# Designing a minibinder for an Asp23/Gls24 family protein

The target is an Asp23/Gls24 family envelope stress response protein from Calorimonas adulescens.

Target sequence: MAMAVYTKELGTVEISDDVVAAIAGLVTLEIKGVANMSGGVVDGITEVIGRKNLAKGIKVKSNERDVTIDANIVINYGDSIPEVSDNIQRKIKNDVEKYTGLNVVGVNVHVVGISQPEEAKNQQASREDTLQDVVQTT

Starting binder: SSFSFSEAAKLFQSGDNRELVETLKAIFNNGELSSEEKLERIKETMEEYIEEYLSEDDPVRIFLEIMILIIELLLENGTDVTIIFRILFPDQ

Modelled complex:
Amino acid sequence: MAMAVYTKELGTVEISDDVVAAIAGLVTLEIKGVANMSGGVVDGITEVIGRKNLAKGIKVKSNERDVTIDANIVINYGDSIPEVSDNIQRKIKNDVEKYTGLNVVGVNVHVVGISQPEEAKNQQASREDTLQDVVQTT
Amino acid sequence: SSFSFSEAAKLFQSGDNRELVETLKAIFNNGELSSEEKLERIKETMEEYIEEYLSEDDPVRIFLEIMILIIELLLENGTDVTIIFRILFPDQ
Repeated sequence: MAMAVYTKELGTVEISDDVVAAIAGLVTLEIKGVANMSGGVVDGITEVIGRKNLAKGIKVKSNERDVTIDANIVINYGDSIPEVSDNIQRKIKNDVEKYTGLNVVGVNVHVVGISQPEEAKNQQASREDTLQDVVQTT
Repeated sequence: SSFSFSEAAKLFQSGDNRELVETLKAIFNNGELSSEEKLERIKETMEEYIEEYLSEDDPVRIFLEIMILIIELLLENGTDVTIIFRILFPDQ
């Protein structure tokens, strides 16, 4: 079982990577501009509760007290990827360290998708039909 | 509209939920309970409160359901109760 481990005055503290991933997932879903954590439903927190999987889209690697967190994120259409990613990195590091006492040495954000609004979907579908007609004529 | 964990946490600590907050703090501070016993008692207390007082759309219910998921994971992994306390009652 993969676990982060550190020593305190009275003994060791062991925290599984699964617990760290769940905390990181909770923190990430709070951030403005995050739609979901691996492409999908607009109502991500309700789906997480129903499937009992706060860690969806999060992977943790630990070496003693040091942890590296990888997060697969879907960002809302119109939000700034650099700003949302910066906010994710800062909040995960701060909150995970605060709640667990671990040292977060890296937070890697993987933007795997953009959540599209209804109007943009309609415009995109219309343009795709037009481009296909032009290609066939040529 | 979307759920906000930080806003739900503030509602959790509001006067409407004062008896729940006081009960949970008493469990945390009970020196006769092991960490595992504290987690189990906190989970049961939250479940009873949800069933008795909170509708499905209440942000506090959603907040407590998230905490219950974390508690179940802590119990499964034998992790100390302190993590839940830090999430429920962060330094302000």

All structures and binding effects here are computed predictions, not measurements.

## Along the binder's fourth helix

With S to K at position 4 and L to Y at position 73, the binder is predicted to grip the target worse. On the binder's first loop, S4 grazes target E30, while K4 finds no lasting partner. In helix 4, L73 rests against target D18 and V19; Y73 keeps D18 but trades V19 for A22. Either mutation could be responsible, and neither is kept.

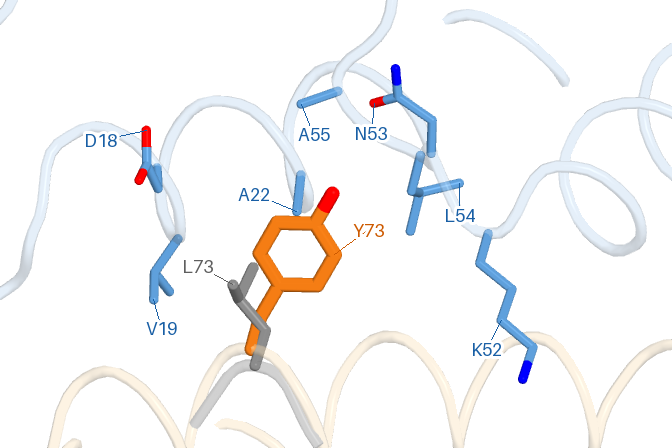
L to Y at position 73 near target D18, V19 and A22, with the old side chain gray, the new one orange and target residues blue. Here and below, any dashes link polar atoms that lie close in one sampled model; some don't hold up in repeat predictions, and the text doesn't count them.

The next variant has A to Q at position 9 and I to L at position 70, and its predicted grip is tighter than before. Position 9, in helix 1, has no steady contact either way. I70 leans on target L54, whereas L70 lightly brushes A22, I23 and L54, and binder I83 gains target I23. Leucine may let the helices settle better, but the mutations cannot be credited separately. Both enter the working design.

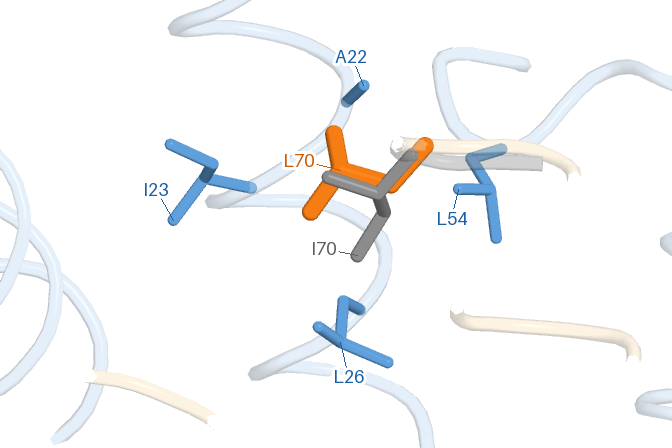
I to L at position 70, with target A22, I23, L26 and L54.

## The binder's loops and flanking helices

According to the prediction, T to S at position 79 binds the target worse than the working design. Both residues, in the loop after helix 4, only skim target V19. Elsewhere, binder F3 loses target I45, and binder R86 loses its hydrogen bond to the target Y99 backbone. The local contacts do not explain these losses. T79 stays.

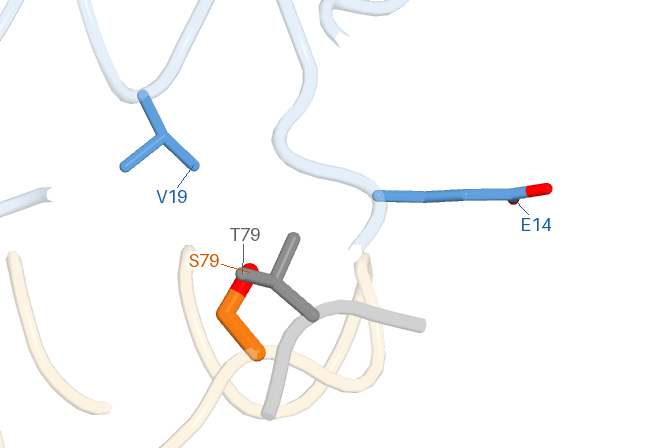
T to S at position 79, with target E14 and V19.

For F to Q at position 5 with R to Q at position 86, predicted binding is far lower, and the binder cannot be placed reliably. In helix 1, F5 had covered target L26 and bonded to E30 through its backbone. In helix 5, R86 had lain against target Y99. Glutamine replaces neither an aromatic ring nor arginine's reach, so either loss could matter. Both mutations are dropped.

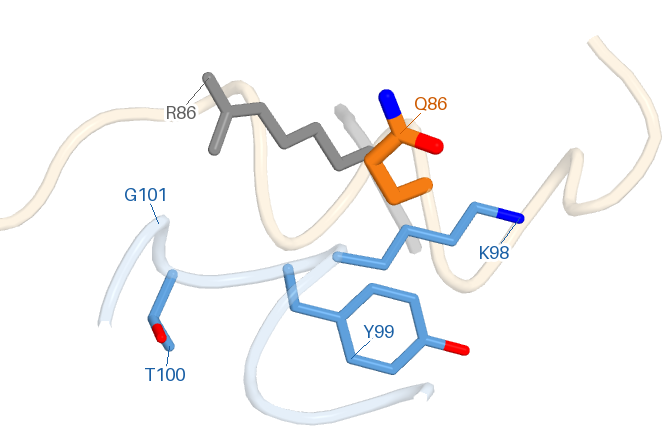
R to Q at position 86, with target K98, Y99, T100 and G101.

I to A at position 66 with I to M at position 70, the latter now starting from the L introduced earlier, is expected to leave affinity about the same. In helix 4, A66 keeps target I49 but loses I45, while M70 presses against A22, I23 and L54, which L70 only brushed. The longer methionine may offset the smaller alanine, as well as backbone bonds lost at target E30. The working design is unchanged.

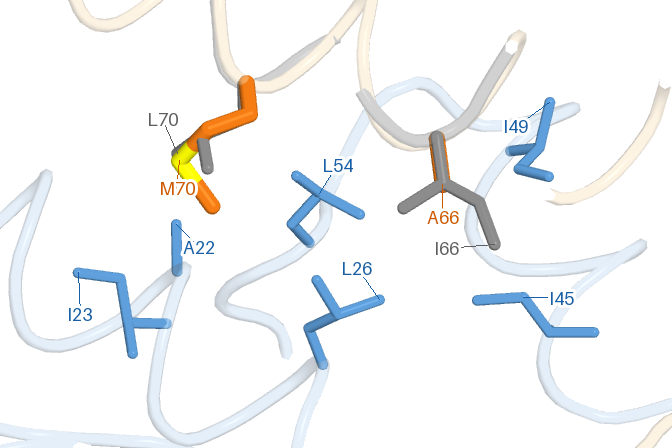
I to A at position 66 and L to M at position 70, with target A22, I23, L26, I45, I49 and L54.

With S to Q at position 6 and I to S at position 87, the modelled grip is far worse, and no trustworthy arrangement emerges. Binder S6 had hydrogen-bonded to target E30 through both backbone and side chain, and I87 had nestled against target L26 and Y99. Glutamine may be too long for the first role and serine too polar for the second. Neither is kept.

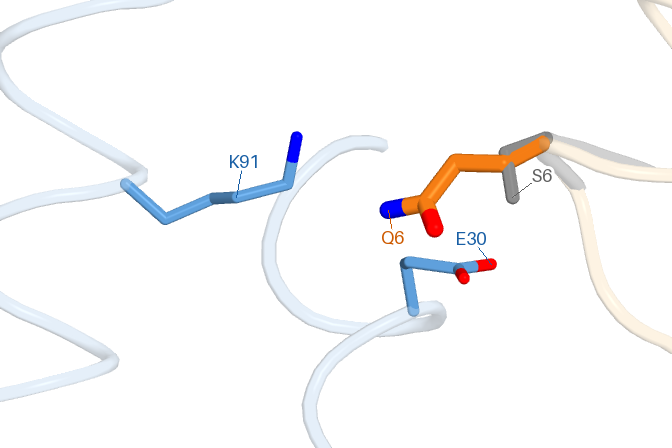
S to Q at position 6 near target E30 and K91, with the variant laid onto the earlier design's pose.

## Around target V19, A22 and I23

With L to F at position 73 alone, the predicted grip is looser than before. F73 touches target D18, A22 and A55 but gives up V19, much as tyrosine did. Binder F5 also loses its backbone bond to target E30. A rigid ring seems to fit here less well than leucine, which stays.

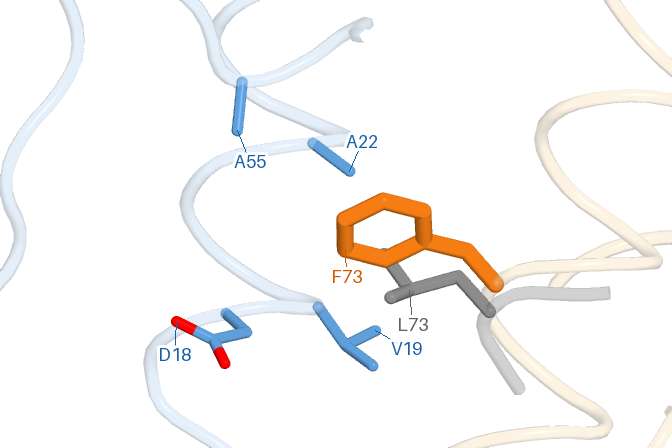
L to F at position 73, with target D18, V19, A22 and A55.

According to the prediction, pairing L to F at position 73 with I to T at position 83 binds far worse than the working design. No dependable pose is found. Since F73 alone does less harm, the extra damage points to T83, which puts a hydroxyl where helix 5 had met the hydrophobic target I23. The pair is discarded.

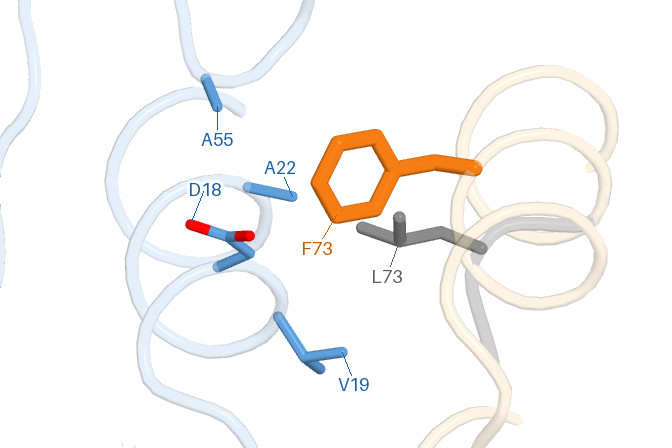
L to F at position 73 in the paired variant, with target D18, V19, A22 and A55.

## Facing target I45 to L54

For I to P at position 66 with L to I at position 70, computed binding is far lower. P66 meets target L26 in place of I45 and I49, and I70 returns to L54. Binder F3, L69 and N77 also lose contacts. Proline lacks the backbone NH that a helix needs, so distortion of helix 4 is plausible, though undoing L70 may contribute. Neither mutation is kept.

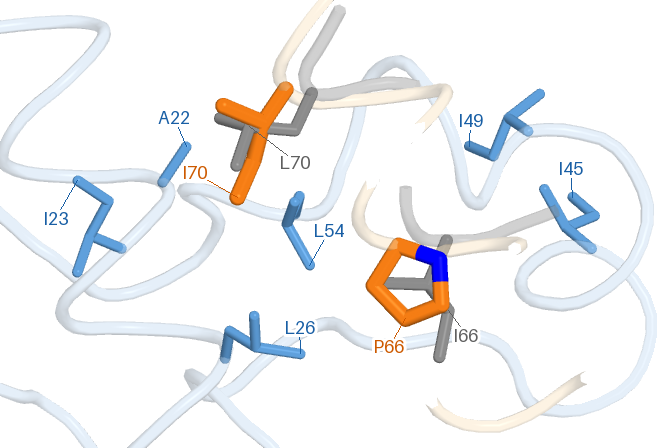
I to P at position 66 and L to I at position 70, with target A22, I23, L26, I45, I49 and L54.

The expected effect of L to V at position 69 is beneficial. This helix 4 residue keeps target K52 and L54 but releases I49. Binder L70 now sits firmly on target L54, E72 forms a salt bridge with target K52, and I66 shifts from target I45 to L29. The shorter side chain may let the helix approach this target loop, outweighing backbone bonds lost at target E30. V69 joins the working design.

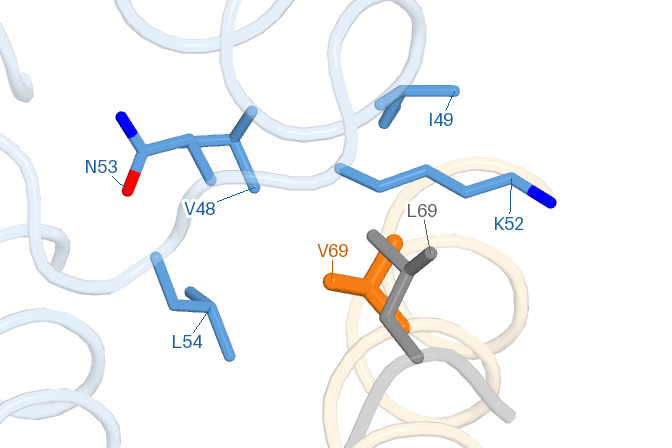
L to V at position 69, with target V48, I49, K52, N53 and L54.

With S to K at position 2, I to L at position 62 and E to Y at position 72, the binder is predicted to grip far worse. Position 2 has no steady contact before or after, and position 62 remains marginal. Y72 still lies against target K52 but, being uncharged, cannot keep the salt bridge. That is a likely cost, although it is not tested alone. All are dropped.

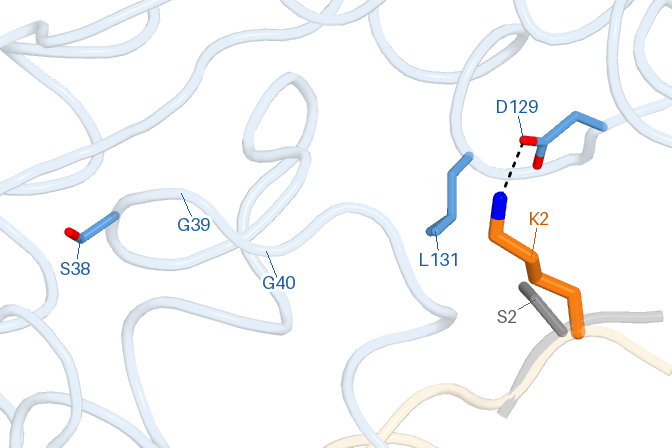
S to K at position 2, with target S38, G39, G40, D129 and L131.

## The target's N-terminal strands and their neighbours

Combining L to I at position 70, T to S at position 79 and R to N at position 86 gives a far looser predicted grip. I70 has only a slight hold on target L54, S79 gains a bond to the target E14 backbone, and N86 preserves arginine's contacts with target Y99. Binder N77 loses target V19, and I83 loses target I23. Weaker hydrophobic packing may outweigh the new bond. The working design stands.

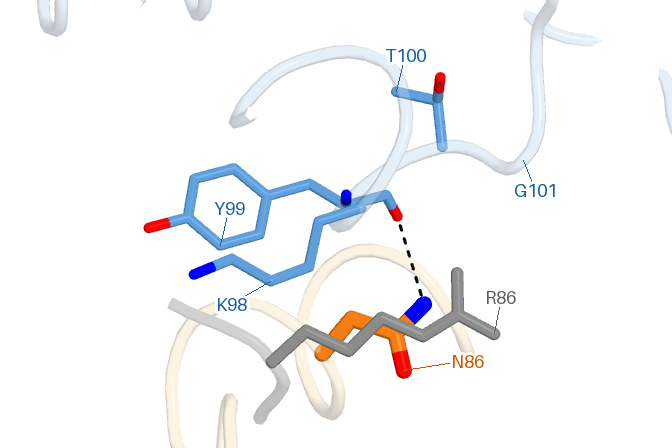
R to N at position 86, with target K98, Y99, T100 and G101.

According to the prediction, N to S at position 77 with T to S at position 79 binds worse than the working design. At the end of helix 4, N77 had bonded to target S16 and touched V19; S77 meets M1 instead. S79 only hovers by target M3 and E14 to S16. The serines apparently give up an anchor without securing another, and they are not kept.

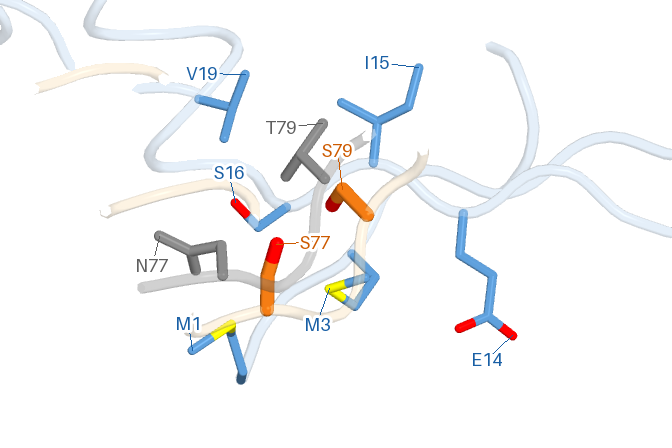
N to S at position 77 and T to S at position 79, with target M1, M3, E14, I15, S16 and V19.

For L to Y at position 74, N to L at position 77 and I to V at position 83, predicted binding is far lower, with no credible placement. Tyrosine may crowd target V19, where L74 had rested. L77 has no side chain group to bond with target S16, and V83 may fall short of target I23. These possibilities cannot be separated, and all the mutations are discarded.

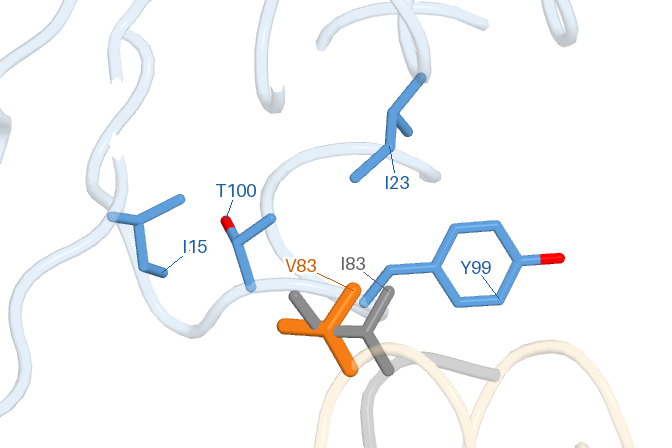
I to V at position 83, with target I15, I23, Y99 and T100.

Together, L to I at position 74, N to S at position 77 and T to S at position 79 have a beneficial predicted effect. I74 keeps target V19. S77 touches target M1 and bonds to S16, while S79 rests on I15 and bonds to both the backbone and side chain of S16. The same serines fared worse with L74, so isoleucine makes the difference in this setting, perhaps by positioning the helix end so that their hydroxyls can engage. All enter the working design.

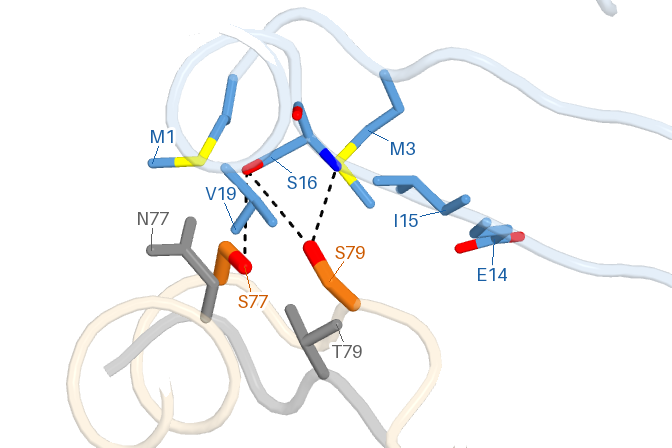
N to S at position 77 and T to S at position 79, with target M1, M3, E14, I15, S16 and V19.

## The hydrophobic faces of binder helices 4 and 5

With I to F at position 62, E to M at position 76 and I to A at position 87, the modelled grip is far worse, and the binder docks differently. Position 62 now skims target D18 instead of I45, position 76 still has no steady partner, and A87 meets target L26 where I87 had met Y99. Shrinking residue 87 may remove a support, but the changed pose makes blame uncertain. None is kept.

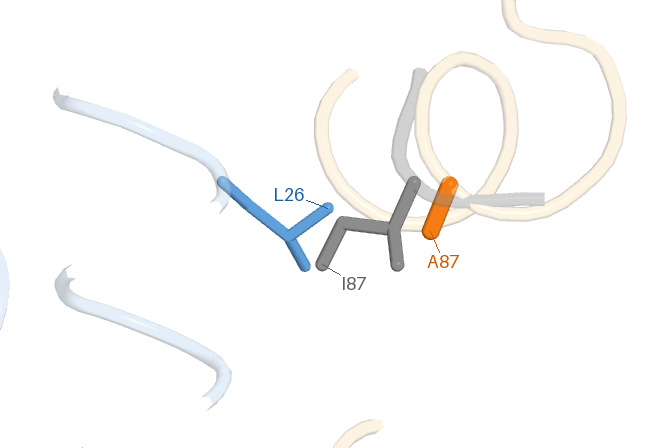
I to A at position 87 near target L26, with the old binder laid onto the new pose.

With V to H at position 69 and I to L at position 74, the predicted grip is far looser than before. H69 keeps target K52 and L54 but loses R51, and L74 still touches V19. Binder L70, S79 and D80 lose target L54, I15 and V13, respectively. Bulky histidine may push the helix away, while L74 restores the setting in which the serines fared poorly. Both are dropped.

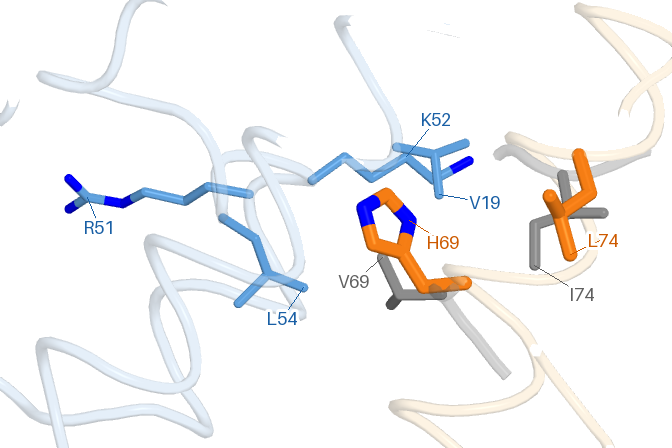
V to H at position 69 and I to L at position 74, with target V19, R51, K52 and L54.

## What the target asks of a binder

The best design carries Q9, V69, L70, I74, S77 and S79. It is predicted to bind far better than the starting binder, with a confidently modelled interface.

Final binder: SSFSFSEAQKLFQSGDNRELVETLKAIFNNGELSSEEKLERIKETMEEYIEEYLSEDDPVRIFLEIMIVLIELILESGSDVTIIFRILFPDQ

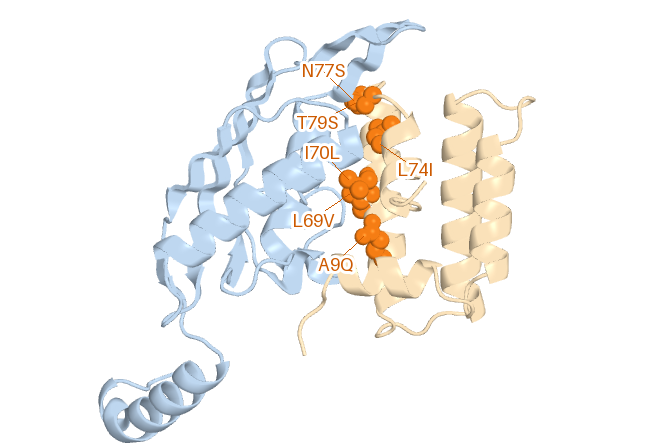
The final complex, with the target pale blue, the binder pale orange and side chains that differ from the start as orange spheres.

The predictions favor a hydrophobic centre. Binder F3, F5 and I66 cover target I45 and L26, V69 and L70 meet target L54, and I74 sits on target V19. Binder I83 lies against target I15 and T100, and R86 and I87 against target Y99. Moderate size suits helix 4, with valine preferred to leucine at 69 and leucine to phenylalanine at 73.

At the edges, they favor well-placed polar groups: binder S6 for target E30, Q9 for target Y99, and S77 and S79 for target S16, beside a backbone bond from D80 to target E14. The serines at 77 and 79 appear to pay off only alongside I74. An acidic residue at 72, near target K52, also seems worth keeping.

The predictions discourage an aromatic ring at binder position 73. More tentatively, because these mutations came in combinations, they discourage proline at 66, bulky residues at 69 and 74, and smaller or more polar replacements at 5, 83 and 87.